User: How can an antibody grip a surface where charged side chains sit beside aromatic and aliphatic ones? The target is NrdH-redoxin from Micrococcaceae, and the binder is an Fv.

Target: MCLAQRKKPSVDLKLLTKPECHLCAAAKQTMDEITSEYNIGWQEISTTDHPELAEQFAEEIPVLFINDKQRDFWVIDPARLRLMIEAGLES

Starting Fv: VH: QVQLQQPGAELVMPGASVKLSCKASGYTYTGNNSHWVKQRPGEGLEWIGEIYAFTGSINDNQKFKGKATLTVDKSSSTAYMQLSSLTSEDSAVYYCARVSIDYYYGDSLTYWGQGTSVTVSS VL: DIQMTQSPSSLSASLGGKVTITCKASQDINNLLAWYQHKPGKGPRLLIHYASILEPGIPSRFSGSGSGRDYSFSISNLEPVDIATYYCLQEFSGYTFGAGTKLELK

Model: It has to cover the nonpolar patches while giving polar groups partners. All structures and binding effects here come from calculation, not experiment. Numbering is sequential along each chain; H: and L: mark the heavy and light chains, and unprefixed residues are the target's. Each step is compared with the reference, the best design so far.

User: In CDR-H1, H:Tyr29 packs against Gln70 and Phe73. How does H:Y29F look for binding?

Model: Poor; predicted binding deteriorates sharply, and no reliable pose emerges. Only the hydroxyl is removed, so it may matter, though the contacts don't show why.

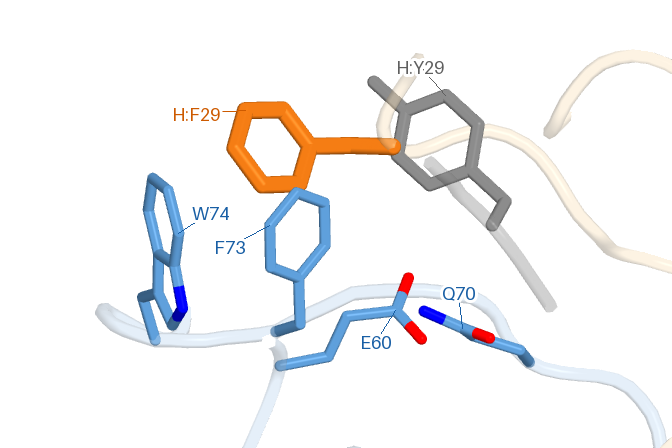
H:Y29F overlaid on the reference pose near Glu60, Gln70 and Phe73, with the old side chain gray, the new one orange and target residues blue. Dashes in these pictures mark polar contacts in a single prediction; the text follows the consensus of the predictions, so the two can differ.

User: H:Tyr52 in CDR-H2 lies against Asp68 and Lys69. Does H:Y52F help or hurt?

Model: It hurts badly in the prediction, leaving the pose uncertain. Such charged neighbors plausibly prefer a ring with a polar tip.

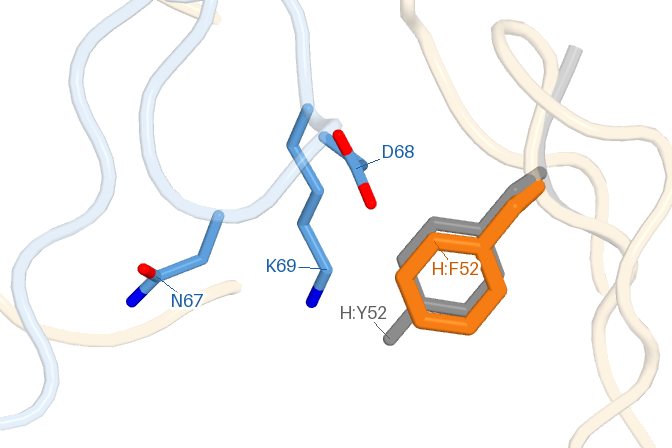
H:Y52F overlaid on the reference pose beside Asp68 and Lys69.

User: H:Phe54 nestles among Leu53, Phe57, Phe65 and Asp68. Would H:F54Y make a weaker binder?

Model: Yes, a much weaker one is predicted, with no dependable pose. This largely nonpolar pocket may lack room for a hydroxyl.

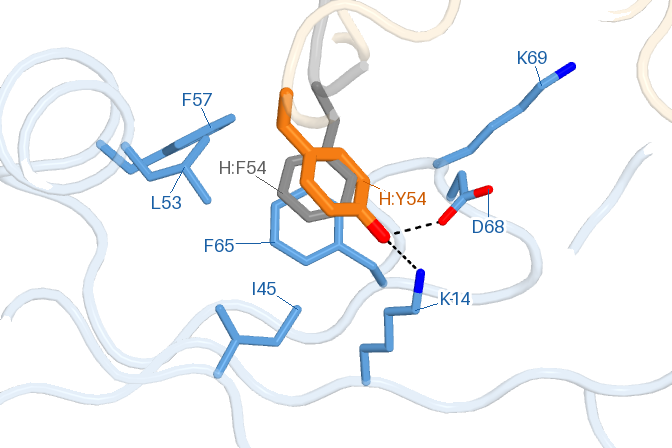
H:F54Y among Leu53, Phe57, Phe65 and Asp68.

User: The backbone of H:Ala53 hydrogen-bonds to Gln56. Is H:A53Q, with H:F54W in the adjacent pocket, neutral for binding?

Model: No, it's computed to be very detrimental, and the complex can't be placed confidently. Both side chains grow, so crowding is plausible, but this step can't divide the blame.

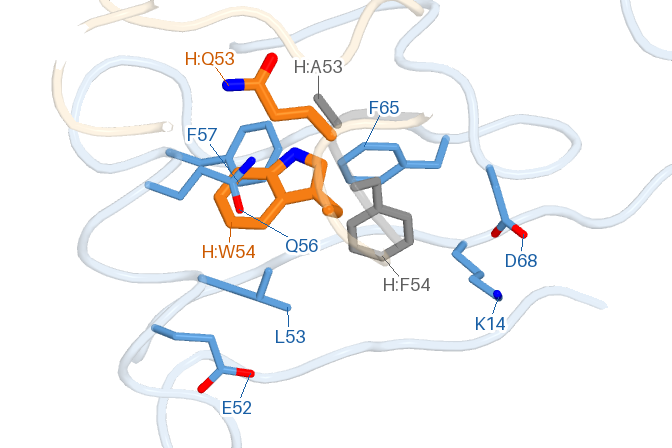
H:A53Q and H:F54W overlaid on the reference pose near Leu53, Gln56, Phe57 and Phe65.

User: H:Thr55 rests against Asp68. How does H:T55R look?

Model: Poor; modelled binding falls steeply, with no trustworthy pose. Arginine could in principle pair with aspartate, but may be too long for this spot.

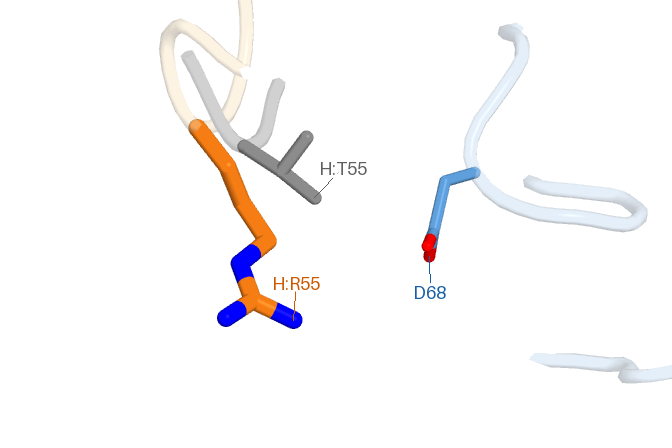
H:T55R overlaid on the reference pose beside Asp68.

User: Does H:F54W alone, in the pocket lined by Leu53, Phe57 and Phe65, help or hurt?

Model: It hurts predicted binding severely, again without a settled pose. Tryptophan is thus damaging even without H:A53Q. Both larger rings fare badly, suggesting a pocket sized for phenylalanine.

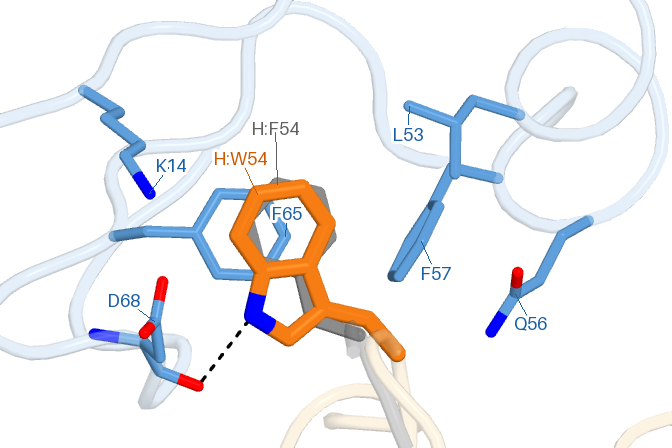
H:F54W among Leu53, Phe57 and Phe65.

User: H:Val99 in CDR-H3 has no consistent target contact. Does H:V99E weaken the binder?

Model: It's predicted to be stronger, in fact. The glutamate packs against Lys69 and forms a salt bridge with it, while H:Tyr104 gains a hydrogen bond to Arg80. Lys69 already pairs with H:Asp107 and seems to welcome a second acid. This becomes the reference.

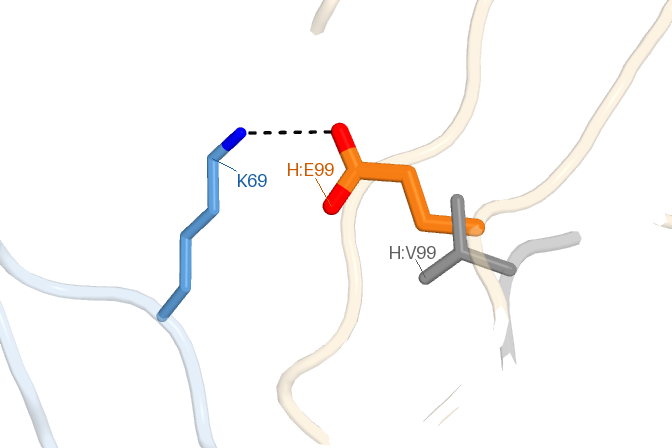
H:V99E beside Lys69.

User: H:Tyr29 now lies along Gln70, Arg71, Asp72 and Phe73. Is H:Y29N neutral?

Model: No, it's detrimental in the model. Asparagine only grazes Glu60 and Gln70, and the bond from H:Tyr104 to Arg80 disappears. Polarity apparently can't replace the ring's broad coverage.

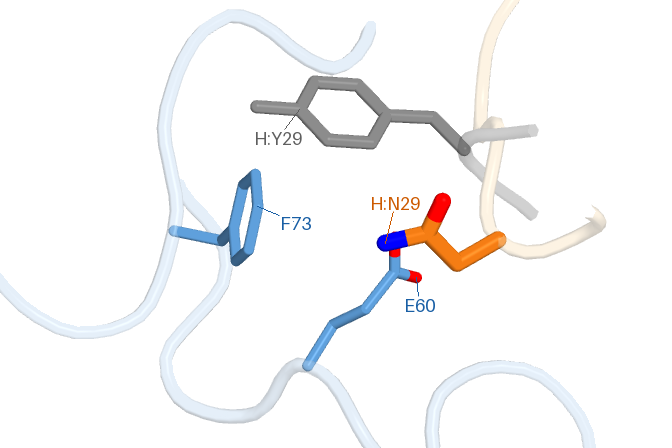
H:Y29N near Glu60 and Phe73, with the old binder overlaid on the new pose.

User: H:Gly31 hydrogen-bonds to Gln70, including backbone to backbone. H:Tyr104 bonds to Arg80 and packs against it and Leu83. How does H:G31H with H:Y104R look?

Model: Poor; computed binding deteriorates greatly, and the pose is unresolved. Histidine might crowd the backbone pairing, or arginine might repel Arg80; their effects can't be separated here.

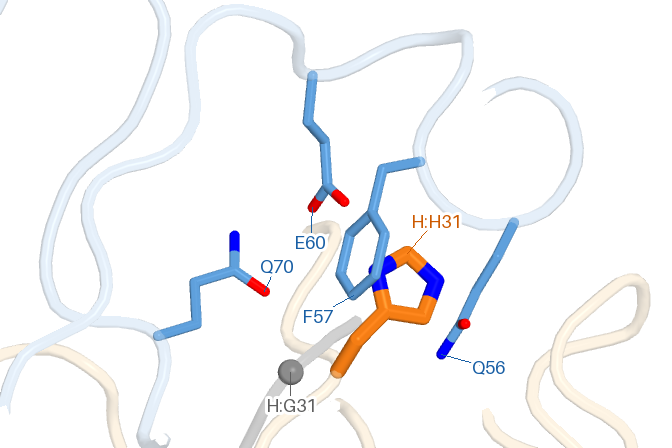
H:G31H near Gln56, Phe57, Glu60 and Gln70.

User: H:Thr28 just brushes Glu60, and H:Tyr104 still meets Arg80 and Leu83. Does H:T28S with H:Y104F help or hurt?

Model: It helps, by prediction. Serine still only brushes Glu60, while phenylalanine trades Arg80 for packing against Leu83, Met84 and Ala87. H:Tyr103 gains contact with Ile66 and Met84 and bonds to the Met84 backbone; H:Glu99 loses its packing against Lys69 but keeps the salt bridge. Better coverage of the nonpolar helix face is a likely reason, though neither mutation is isolated. Both join the reference.

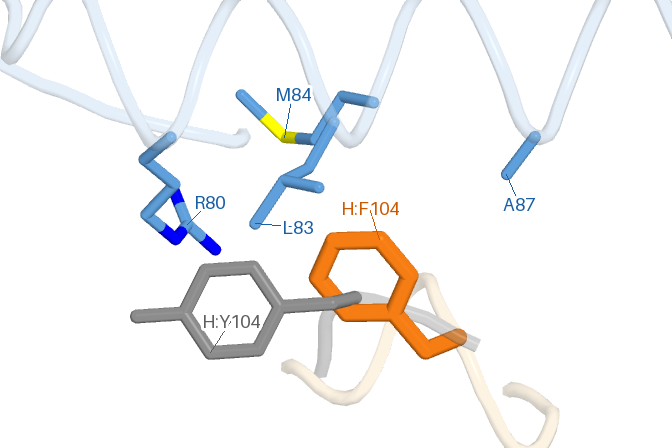
H:Y104F near Arg80, Leu83, Met84 and Ala87.

User: H:Tyr105 has no lasting target contact in this reference. Would H:Y105L weaken binding?

Model: Yes, a weaker binder is expected. Leucine scarcely reaches Ala87. The H:Ile101 backbone gains a bond to Arg80, but H:Tyr103 loses Ile66, Arg71 and its bond to Met84. The original tyrosine may hold the loop in shape.

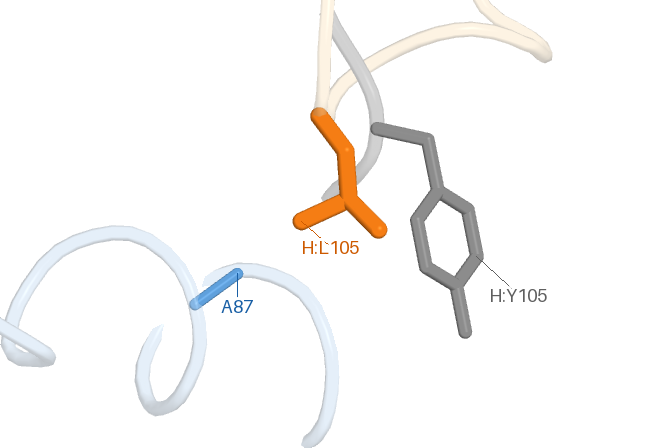
H:Y105L near Ala87, with the old binder overlaid on the new pose.

User: H:Tyr27 packs against and bonds to Glu60. H:Tyr103 touches Ile66, Arg71 and Met84, and bonds to the backbones of Met84 and Gly88. Is H:Y27T with H:Y103R neutral?

Model: No, it's predicted to be highly detrimental. Threonine makes no stable contact, and residue H:103 shifts to Arg80, packing there and bonding through its backbone. Despite gains elsewhere, H:Thr30 leaves Gln56 and Phe57, and H:Gly31 loses its backbone pairing with Gln70. Losing either tyrosine could be responsible.

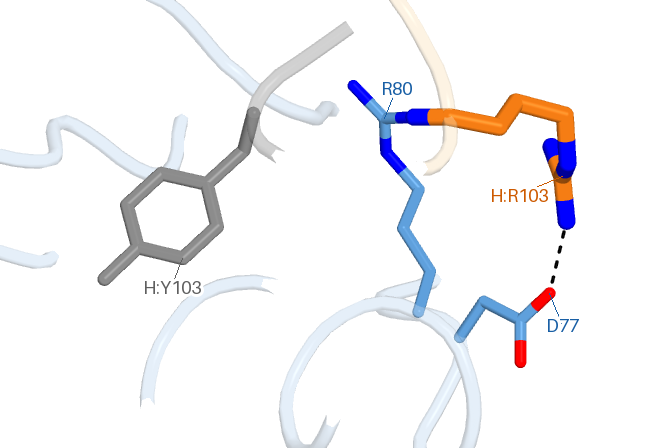
H:Y103R near Asp77 and Arg80, with the old binder overlaid on the new pose.

User: H:Tyr29 currently covers Gln70, Arg71 and Phe73. How does H:Y29M look?

Model: Poor; modelled binding drops markedly. Methionine merely skims Glu60 and Gln70. H:Tyr27 loses its bond to Glu60, H:Thr30 leaves Gln56, and H:Phe54 leaves Phe57. Taken with phenylalanine and asparagine, this suggests that both ring and hydroxyl matter.

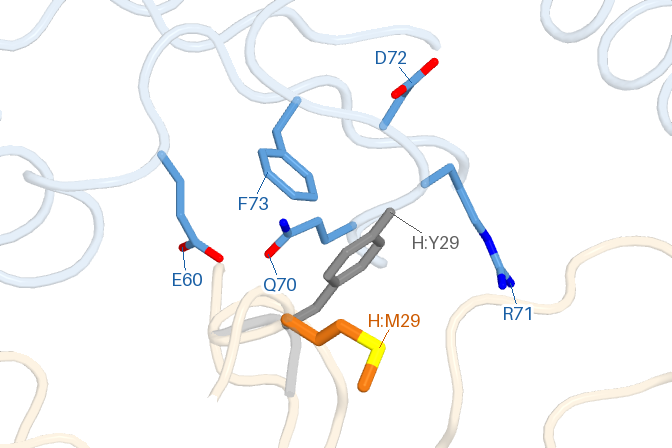
H:Y29M near Glu60, Gln70, Arg71 and Phe73.

User: H:Gly31 pairs its backbone with Gln70. Does H:G31S help or hurt?

Model: It hurts greatly in the calculation. Serine hardly contacts Gln70, H:Tyr29 slips off Gln70 and Phe73, and H:Tyr27 loses its Glu60 bond. The close approach may require glycine's small size or backbone flexibility.

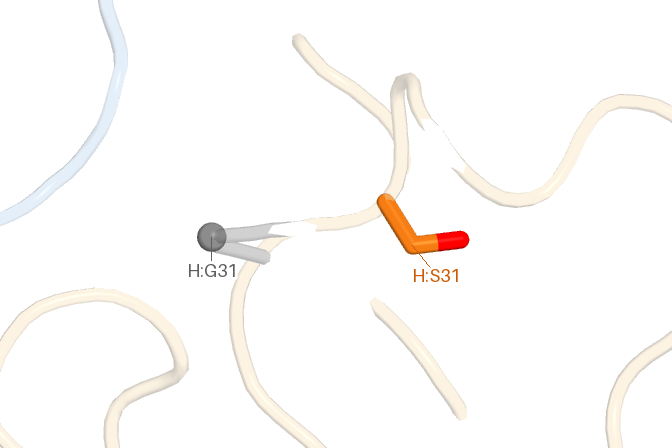
H:G31S with the old binder overlaid on the new pose and no target residue near enough to draw.

User: H:Ala53 bonds to Gln56 through its backbone. Would H:A53P make a weaker binder?

Model: Not weaker; the prediction is stronger. Proline keeps that bond, and in the framework H:Ser76 gains one to Gln56 as H:Lys74 stops packing there. Proline may steady CDR-H2 while adding little bulk, though the contacts can't establish that. This is the new reference.

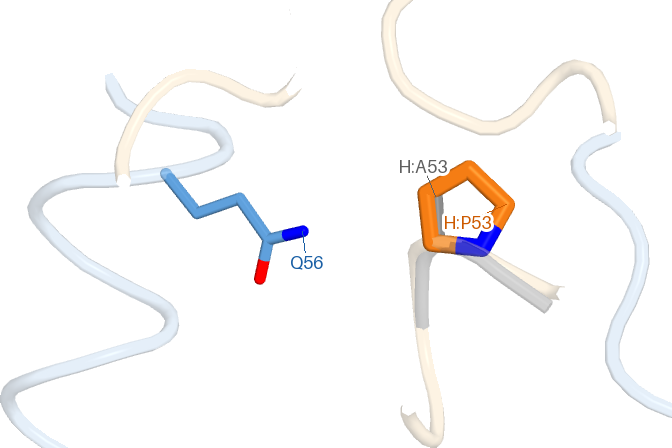
H:A53P beside Gln56.

User: With H:Gly31 still bonded to Gln70, is H:G31I neutral?

Model: No, the computed loss is large, and no convincing pose remains. Like serine, and possibly histidine, isoleucine seems to intrude where the backbones need to meet.

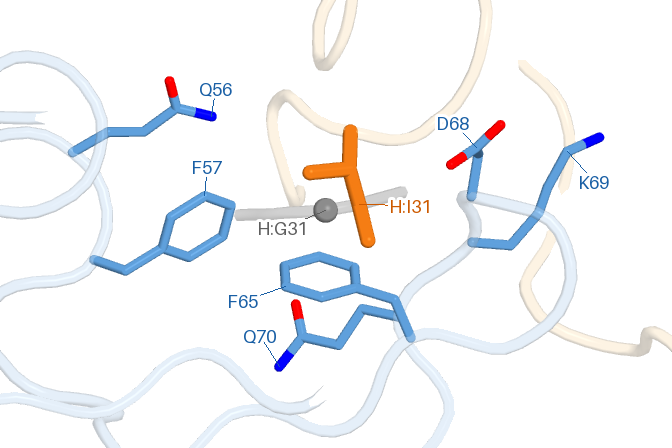
H:G31I near Phe57, Phe65, Lys69 and Gln70.

User: Which design is best overall, and what does this target want?

Model: The best carries H:T28S, H:A53P, H:V99E and H:Y104F. It is predicted to bind far better than the start, with a confidently modelled interface.

Its sequence: VH: QVQLQQPGAELVMPGASVKLSCKASGYSYTGNNSHWVKQRPGEGLEWIGEIYPFTGSINDNQKFKGKATLTVDKSSSTAYMQLSSLTSEDSAVYYCARESIDYFYGDSLTYWGQGTSVTVSS VL: DIQMTQSPSSLSASLGGKVTITCKASQDINNLLAWYQHKPGKGPRLLIHYASILEPGIPSRFSGSGSGRDYSFSISNLEPVDIATYYCLQEFSGYTFGAGTKLELK

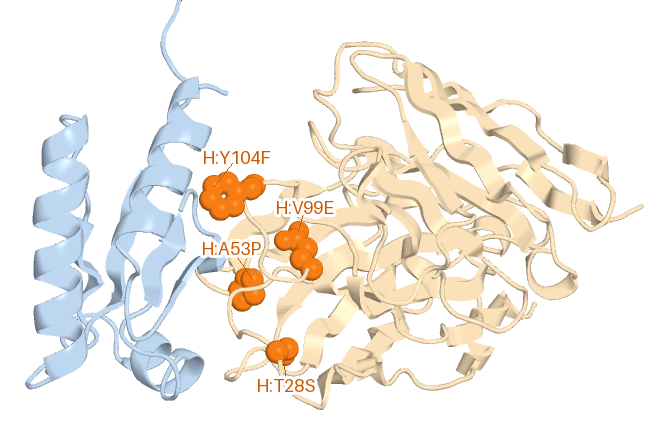
The whole final complex, with the target pale blue, the binder pale orange and side chains that differ from the start as orange spheres.

The heavy chain carries the interface. In CDR-H1, the predictions favor H:Tyr29 against Gln70 and Phe73, and H:Gly31 for backbone pairing with Gln70. In CDR-H2, they favor H:Phe54 in the pocket of Leu53, Phe57 and Phe65, with H:Pro53 beside it and H:Tyr52 and the compact H:Thr55 against Asp68.

In CDR-H3, they favor acids: H:Glu99 pairs with Lys69, and H:Asp107 with Lys69 and Arg71. The best design also lays the aromatic H:Tyr103 and H:Phe104 across Ile66, Leu83, Met84 and Ala87, perhaps supported by H:Tyr105, although neither contacting ring is changed on its own.

The predictions argue against a side chain at H:31, larger rings at H:54, arginine at H:55, leucine at H:105, and removing the hydroxyl of H:Tyr29 or H:Tyr52.